# Side-chain swaps in a nanobody against a bacterial response regulator

Target, a response regulator from Pseudomonadota (possibly a single domain): MNATSSPRQDRIVVVDDDARIRDLLRRYLTQEGFDVLLAEDAKALARLQTRETIDLIVLDLMLPGKDGLSICR

Starting nanobody (VHH): QVQLVESGGGLVRTGGSLRLSCAASGSISRINIWKWYRQAPGLQREWIATIASGDIAAYASSVEGRFTGSRENEETVYLYLNNLEPEDTAVYYCEVLDILKQRSYWGQGTQVTVSS

A model of the two together, with the target as the first chain:
């Protein structure tokens, strides 16, 4: 019996259409202790939301179409 | 309610330098991402920098090597503008993305004018 009870990191999805920005945010948020997933647009985000437990979403306002926003639960 | 206030703009000659600052006037979470944009007359807003920490930043190619961002603390960021050219004339805006609150905030902008 030992360290199997390590706390789960909060999981963040970073949504940005620029690969440099996705990598930047991944590096920063990983340093801050998050488990980071990446999505290049809203469609990719929606797919992740249906199959992953996601605690936080970071939306870049440069995405077309929507004012950055709300997370669908 | 959080307000961002940009400052440090002004009139400067070609080749000159300025330091812009952006300060939040309310509570934002320690984990945050700062971005700088600019908008020249008649043009669309252009992203120019994203700053997560001093070592983790990205810049648009139009300003890379000339502009450098630095994060003073969780509530203040600077943008150092060097070797300014007339084409850098614009209103400069900052944005902060508060990761934990899932909110972004914008400033009202500061004018930079570069004369020959």
């Amino acid at each position: 019996m030992n360290a199997t009870s390590s706390p789960r990191q909060d999981r963040i999805v970073v949504v940005d259409d620029d690969a440099r920005i996705r990598d930047l945010l991944r590096r920063y948020l990983t340093q801050e202790g998050f488990d980071v997933l990446l999505a290049e647009d809203a469609k990719a985000l929606a797919r992740l939301q249906t199959r992953e437990t996601i605690d936080l979403i970071v939306l870049d306002l440069m995405l077309p179409g929507k004012d950055g926003l709300s997370i669908c639960r | 309610q959080v307000q961002l206030v940009e400052s440090g703009g002004g009139l400067v000659r070609t080749g000159g330098s300025l330091r812009l600052s952006c300060a939040a006037s309310g509570s934002i979470s320690r984990i945050n991402i700062w971005k700088w944009y600019r908008q020249a007359p008649g043009l669309q807003r252009e992203w120019i920098a994203t700053i997560a920490s001093g070592d983790i930043a990205a810049y648009a190619s139009s300003v890379e090597g000339r502009f450098t961002g630095s994060r003073e603390n969780e509530e203040t960021v600077y943008l150092y503008l060097n070797n300014l050219e007339p084409e850098d004339t614009a209103v400069y805006y900052c944005e902060v993305l508060d990761i934990l609150k899932q909110r972004s905030y914008w400033g009202q902008g500061t004018q930079v004018t570069v004369s020959s």

The site spanned a target helix running through Arg20, Leu24, Tyr28 and Glu32, hydrophobic strands including Leu56 and Val58, and adjoining loops. Initially, the nanobody's CDR1 and CDR2 loops lay along the helix, while CDR3 reached toward the strands. Binder Arg30 and Lys35 formed salt bridges with target Glu32 and Asp60, respectively.

Every structure and outcome described here was computed, and none was measured. In each round, a script made swaps in the best design so far, and the variant was compared with that design. Swaps always refer to the binder, and numbering is sequential along each chain rather than by an antibody scheme.

## Round 1

The swaps p.Tyr59Val (CDR2), p.Leu97Tyr and p.Ser104Arg (both CDR3) left the ranking about level and were not kept. Valine preserved position 59's hydrogen bond to target Arg20, which used the binder's backbone. Tyr97 packed against target Val58, which leucine had only grazed, and Arg104 gained a hydrogen bond to the backbone of target Leu59. Binder Thr50, however, lost contact with target Leu24.

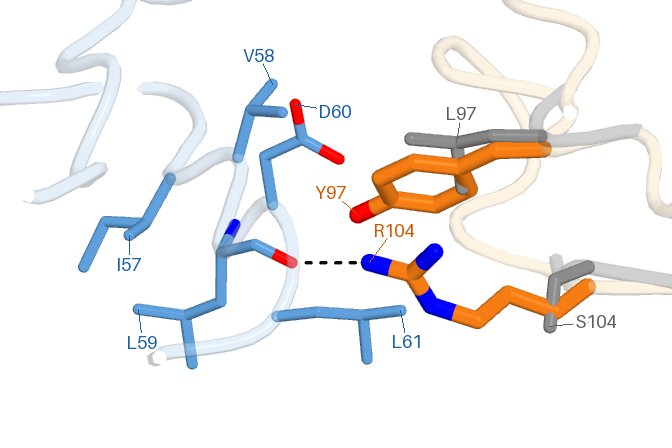
The swaps p.Ser104Arg and p.Leu97Tyr near target Val58 and Leu59, with the old binder overlaid on the new pose, old side chains gray, new ones orange and target residues blue. Throughout, dashed lines are the polar contacts of just the one model drawn; the text follows the consensus of the predictions, so the two can differ.

## Round 2

With p.Ala57Tyr (CDR2), p.Ile99Trp and p.Gln102Tyr (both CDR3), the nanobody was expected to be a far weaker binder and was discarded. Previously, Ala57 had brushed target Leu24, Ile99 had packed on target Leu29, and Gln102 on target Leu56 and Ile71. The variant could not be placed reliably, so crowding by three aromatic side chains was only a possible explanation.

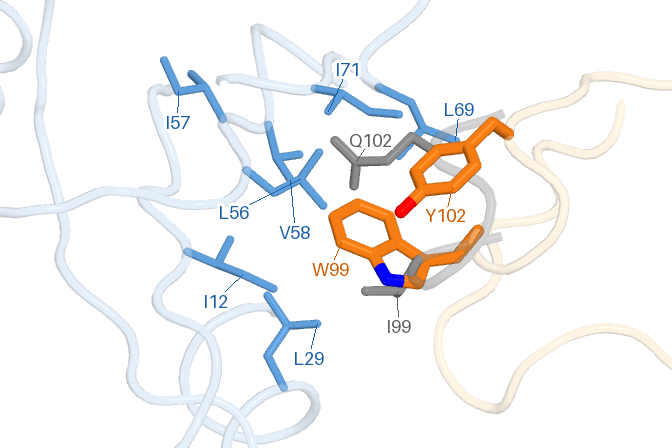
The swaps p.Ile99Trp and p.Gln102Tyr near target Leu29, Leu56 and Ile71.

## Round 3

Combining p.Thr50Met (CDR2) and p.Ile99Met was expected neither to help nor to hurt, and the starting design stayed. The flexible methionines extended the hydrophobic packing: position 50 added target Ile21 to Leu24, and position 99 added target Val58 to Leu29. Binder Gln102 lost its packing on target Leu56, perhaps offsetting those gains.

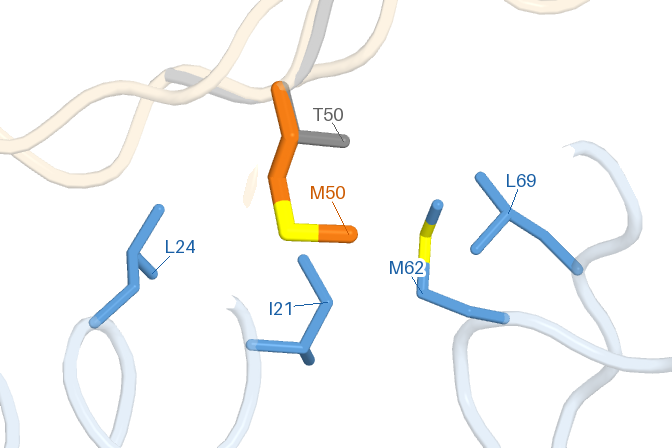
The swap p.Thr50Met near target Ile21 and Leu24, with the old binder overlaid on the new pose.

## Round 4

The CDR3 pair p.Leu97Lys and p.Ile99Trp ranked lower and was dropped. The original aliphatic residues had faced target Val58 and Leu29, whereas the variant had no dependable pose. A charge beside a hydrophobic strand might have been costly, as might the bulk of tryptophan, which this round shared with round 2.

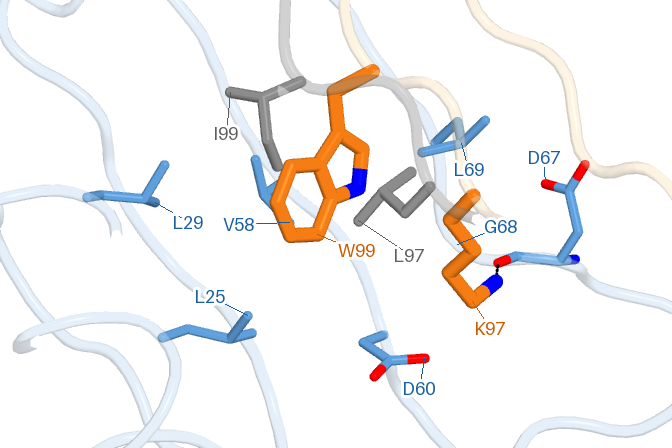
The swaps p.Ile99Trp and p.Leu97Lys near target Leu25, Leu29 and Val58.

## Round 5

Together, p.Ile33Trp (CDR1), p.Ala52Trp (CDR2) and p.Ala57Tyr were expected to hurt greatly and were rejected. Ile33 had packed on target Leu25 and Tyr28, Ala52 on Tyr28, and Ala57 had skimmed Leu24. No trustworthy pose emerged, possibly because three large rings could not fit so close to the helix.

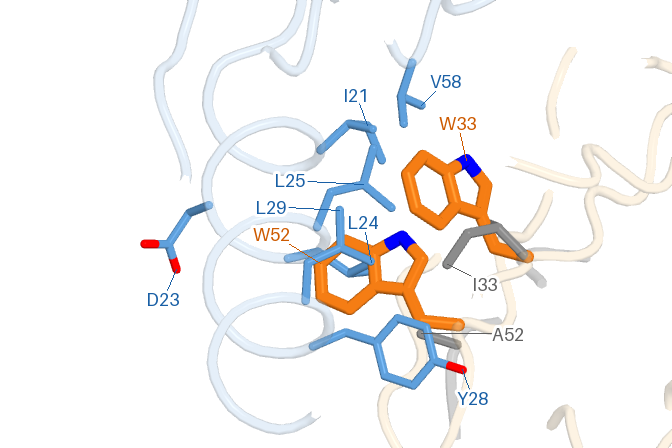
The swaps p.Ile33Trp and p.Ala52Trp near target Leu24, Leu25 and Tyr28, with the variant overlaid on the earlier design's pose.

## Round 6

A variant carrying p.Ala57Leu and p.Glu95Asp (CDR3) ranked about the same and was not adopted. Leu57, like alanine, only grazed target Leu24. Asp95 hydrogen-bonded to the backbone of target Leu69, where glutamate had had no stable partner. The pose shifted and binder Ile99 reached target Phe34, without apparent benefit.

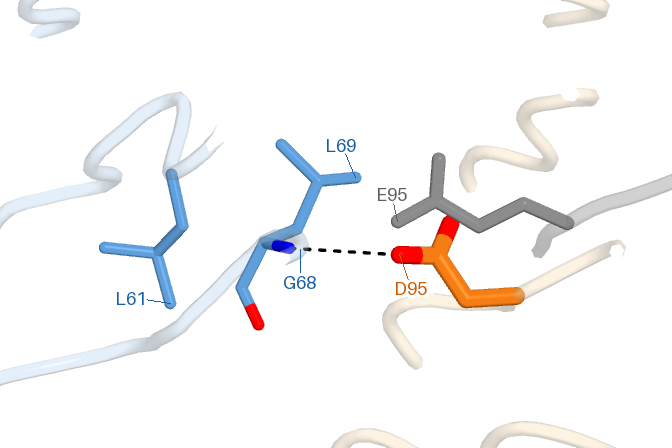
The swap p.Glu95Asp near target Leu61, Gly68 and Leu69.

## Round 7

Little change in predicted binding followed p.Asp55Ser (CDR2) and p.Gln102Leu, so neither was retained. Ser55 brushed target Arg27, whereas aspartate had made no lasting contact. Although more hydrophobic, Leu102 only skimmed target Leu56, while glutamine had packed on both that residue and target Ile71.

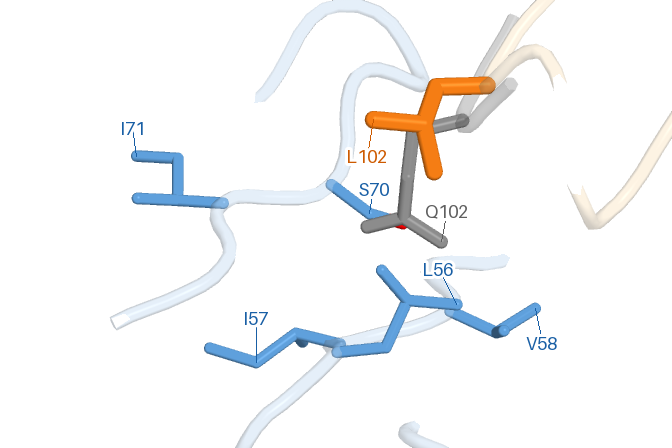
The swap p.Gln102Leu near target Leu56 and Ile71.

## Round 8

With p.Ile31Val (CDR1), p.Ile56Met (CDR2) and p.Ser104Tyr, the nanobody was expected to be a stronger binder and became the best design so far. Val31 kept isoleucine's packing on target Tyr28, Glu32 and Phe34. Met56 held target Arg27 and Tyr28, but both it and binder Thr50 lost target Leu24. Unlike serine, Tyr104 engaged the target, hydrogen-bonding to the Leu59 backbone and packing on Cys72. A similar bond had brought no net gain in round 1, and no single swap could be credited.

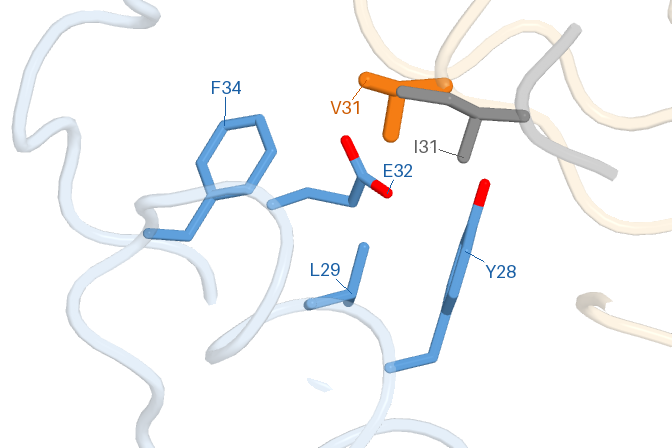
The swap p.Ile31Val near target Tyr28, Glu32 and Phe34.

## Round 9

Adding p.Ala58Glu (CDR2) and p.Ile99Val was expected to help, and both were carried forward. Ala58 had scarcely reached target Ile21 and Leu24; Glu58 packed on both and on target Arg20, with which it also formed a salt bridge. Position 99, already only lightly engaged, now grazed fewer residues, while binder Ile33 gained packing on target Val58. Glutamate's mix of a carbon stem and a negative tip plausibly suited this part of the helix, although its effect was not isolated.

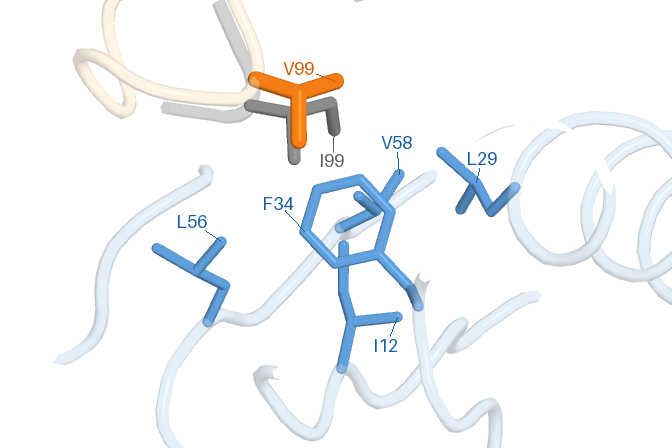
The swap p.Ile99Val near target Ile12, Leu56 and Val58.

## Round 10

The CDR3 swaps p.Val99Ile and p.Leu100Ser ranked far lower and were abandoned. Ile99 packed on target Leu29 and Phe34, more than valine had, but Ser100 lost leucine's packing on Phe34. The contacts of binder Ile33 with target Val58 and of binder Tyr104 with the target Leu59 backbone also disappeared. Since earlier designs had tolerated Ile99, the small, polar serine was the likelier cause.

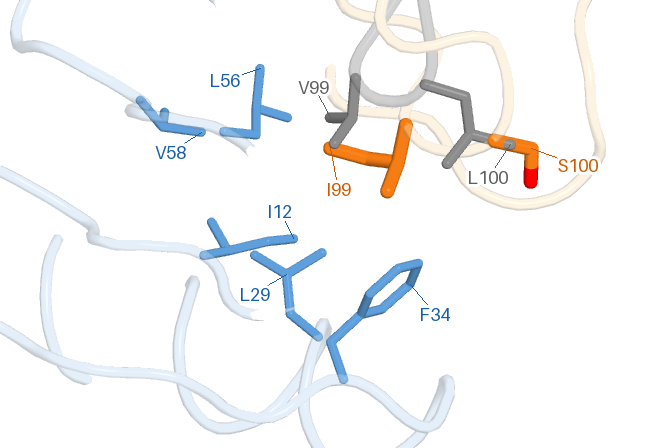
The swaps p.Val99Ile and p.Leu100Ser near target Leu29 and Phe34.

## Round 11

A much weaker binder was expected from p.Val99Pro with p.Gln102Tyr, and the pair was discarded. Pro99 kept only a glancing contact with target Leu56. Tyr102 traded glutamine's hydrogen bond to the target Ile57 backbone for one to the target Asp55 backbone, and packed on target Leu56, Cys72 and Arg73. Binder Ile33 and Tyr104 lost the same contacts as in round 10. Either proline's rigidity or tyrosine's bulk might have disturbed CDR3.

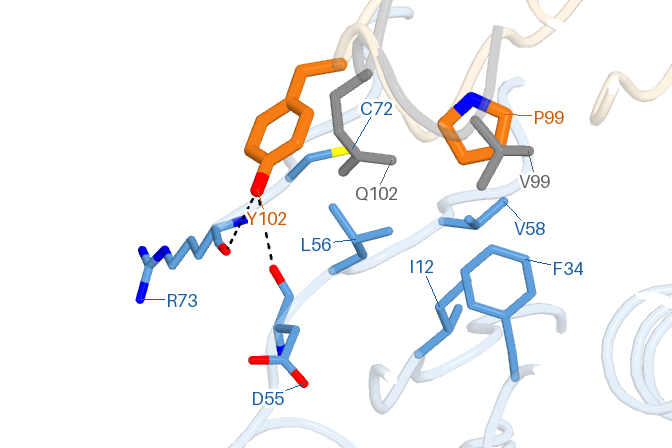
The swaps p.Gln102Tyr and p.Val99Pro near target Asp55, Leu56, Cys72 and Arg73.

## Round 12

Introducing p.Leu97Phe and p.Leu100Arg produced a variant that ranked higher and became the best design so far. Phe97 packed on target Val58, as leucine had in the preceding design. Arg100 preserved the packing on target Phe34 and added a salt bridge with target Asp10. Arginine's long chain could plausibly stand in for leucine while delivering a charge to the acidic neighbor.

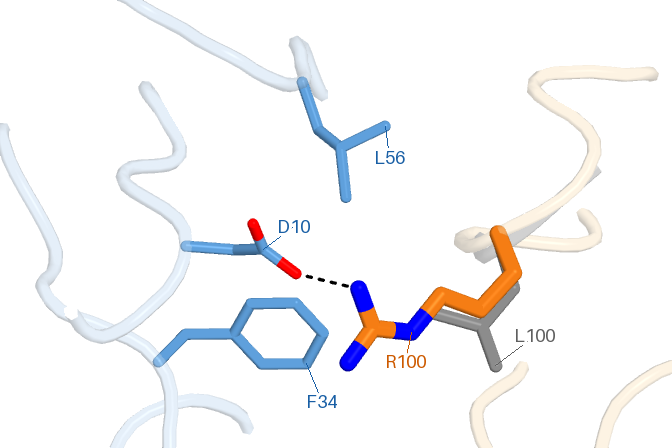
The swap p.Leu100Arg near target Asp10 and Phe34.

## Round 13

The ranking hardly moved with p.Ser53Leu (CDR2) and p.Tyr104Glu, which were not kept. Leu53 packed on target Tyr28, as serine had. Glu104 gave up both tyrosine's hydrogen bond to the target Leu59 backbone and its packing on target Leu61, suggesting that these contacts were dispensable here, unless Leu53 compensated.

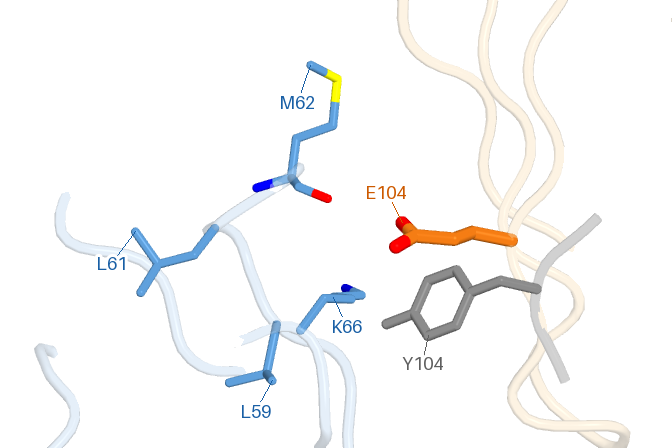
The swap p.Tyr104Glu near target Leu59 and Leu61.

## Round 14

No appreciable effect was expected from p.Asn32His (CDR1) and p.Ala57Ser, and the best design so far stood. His32 retained the hydrogen bond to target Tyr28, which came from the binder's backbone and so needed no particular side chain. Ser57, like alanine, just brushed target Leu24.

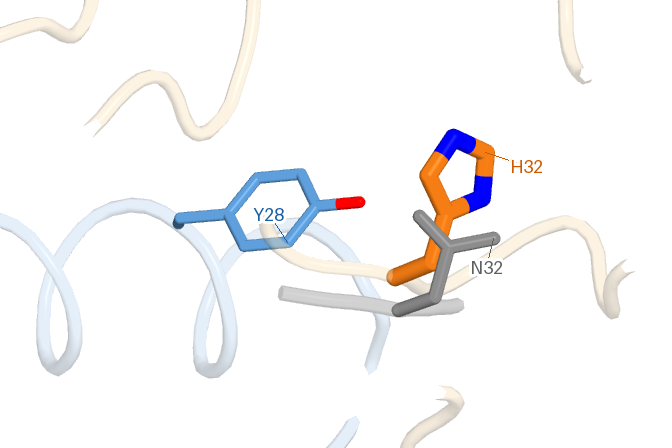
The swap p.Asn32His near target Tyr28.

## Round 15

With p.Arg30Tyr (CDR1) and p.Ser53Arg, the design ranked roughly level and was set aside. Tyr30 lost arginine's salt bridge with target Glu32, only grazing that residue and Tyr28. Arg53 kept serine's packing on target Tyr28 and formed its own bridge to Glu32. One positive partner thus appeared to substitute for another.

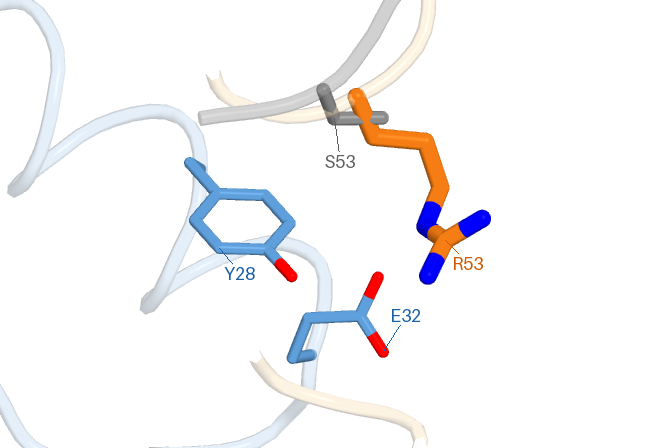
The swap p.Ser53Arg near target Tyr28 and Glu32.

## Round 16

The combination of p.Asn32Ser, p.Ala57Thr and p.Phe97Leu was expected to bind about equally well and was not adopted. All three positions kept their contacts with target Tyr28, Leu24 and Val58, respectively. Binder Trp106 gained target Leu61, while binder Val31 lost target Phe34, and binder Ser53 and Arg71 lost target Tyr28. Tolerance of Leu97 hinted that Arg100 had mattered more in round 12.

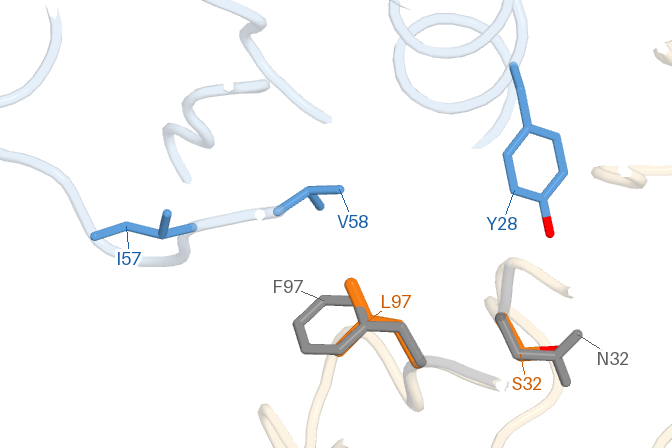
The swaps p.Phe97Leu and p.Asn32Ser near target Val58 and Tyr28.

## Round 17

Jointly, p.Val31Gly, p.Met56Val and p.Tyr59Trp were expected to hurt severely and were rejected. Gly31 reduced valine's packing to glancing contacts. Val56 lost target Leu24, Arg27 and Tyr28, all contacted by methionine in this background, and Trp59 lost the backbone hydrogen bond to target Arg20. The pose shifted, bringing binder Glu58 near the like-charged target Asp18 and pulling binder Ile33, Trp47 and Thr50 from helix contacts. New CDR3 contacts at target Glu32 and Phe34 apparently could not compensate.

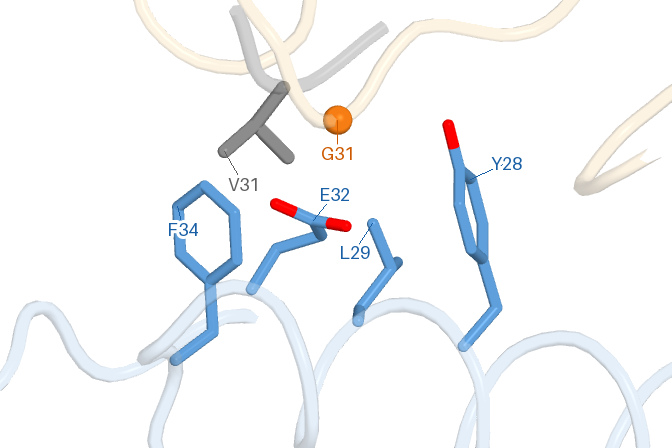
The swap p.Val31Gly near target Tyr28, Glu32 and Phe34.

## Round 18

A variant with p.Lys35Leu (CDR1), p.Met56Gln and p.Val99Asn ranked much lower and was dropped. Leu35 replaced the salt bridge to target Asp60 with packing on target Leu61. Gln56 hydrogen-bonded to target Gln31 and the Tyr28 backbone and still packed on Tyr28, but lost target Leu24 and Arg27. Asn99, like valine, only skimmed hydrophobic residues. The pose moved, and binder Ile33, Thr50 and Arg71 lost contacts. The new hydrogen bonds seemed a poor exchange for the lost charge pair and packing.

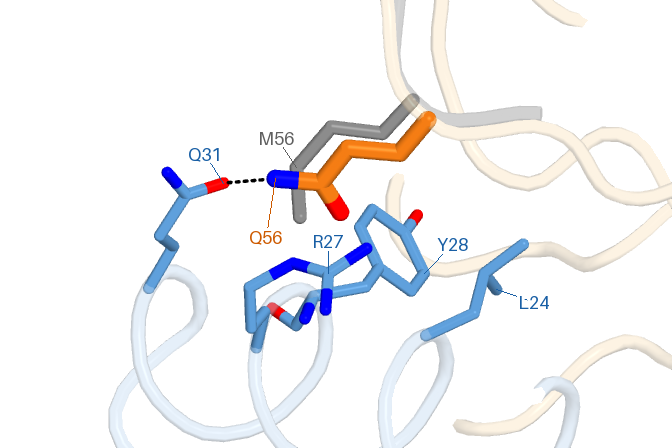
The swap p.Met56Gln near target Leu24, Arg27, Tyr28 and Gln31.

## Round 19

The swaps p.Glu95Asn and p.Tyr104Arg left predicted binding essentially unchanged and were not retained. Neither residue at position 95 had a stable target contact. Arg104 reproduced tyrosine's hydrogen bond to the target Leu59 backbone and its packing on target Leu61, consistent with a permissive position.

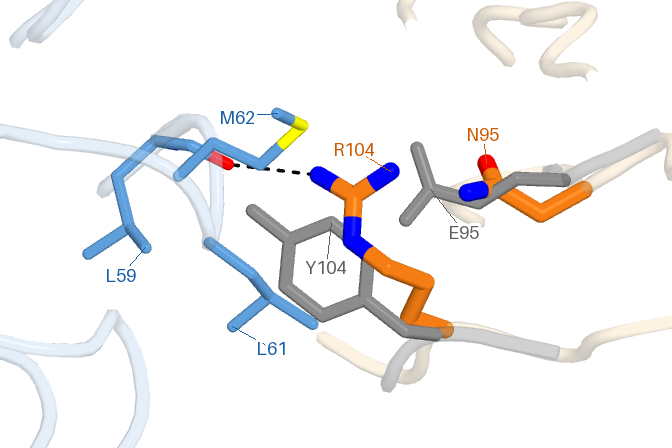
The swaps p.Tyr104Arg and p.Glu95Asn near target Leu59, Leu61 and Met62.

## The final design and what the target favored

The best design overall came from round 12 and ranked far higher than the start, with a confidently predicted interface. It carried p.Ile31Val, p.Ile56Met, p.Ala58Glu, p.Leu97Phe, p.Ile99Val, p.Leu100Arg and p.Ser104Tyr.

Final sequence: QVQLVESGGGLVRTGGSLRLSCAASGSISRVNIWKWYRQAPGLQREWIATIASGDMAEYASSVEGRFTGSRENEETVYLYLNNLEPEDTAVYYCEVFDVRKQRYYWGQGTQVTVSS

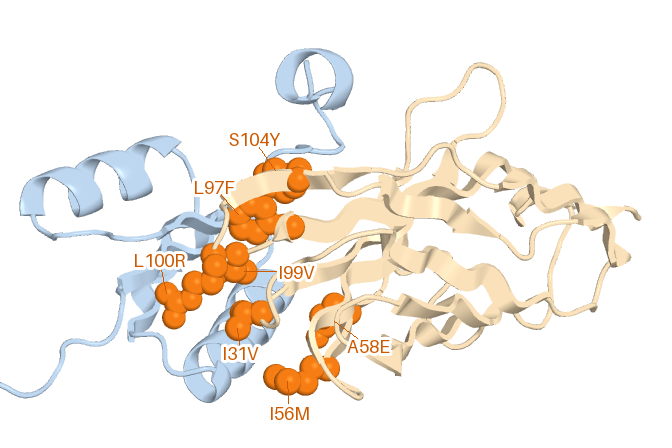
The final complex, with the target pale blue, the binder pale orange and side chains that differ from the start as orange spheres.

The predictions favored close, largely hydrophobic packing along the target helix. Binder Val31, Ile33, Ala52 and Met56 surrounded target Tyr28, while binder Thr50 and framework Trp47 covered target Leu24 and Ile21. At the strands, they favored leucine or phenylalanine at binder position 97, a modest hydrophobic residue at 99, and Gln102 beside target Leu56.

Around this core, the favored design matched charges: binder Glu58 with target Arg20, Arg100 with target Asp10, Lys35 with target Asp60, and an arginine at 30 or 53 with target Glu32. The long side chains at 58 and 100 also supplied packing. Binder positions 32, 53, 95 and 104 tolerated variety, as did 57 with small or aliphatic residues.

Because swaps were tested in groups, the warnings remained inferences. The predictions disfavored combinations that crowded the helix with aromatic rings, put tryptophan or proline at binder position 99 or tyrosine at 102, removed packing at 31, 56 or 100, or gave up Lys35.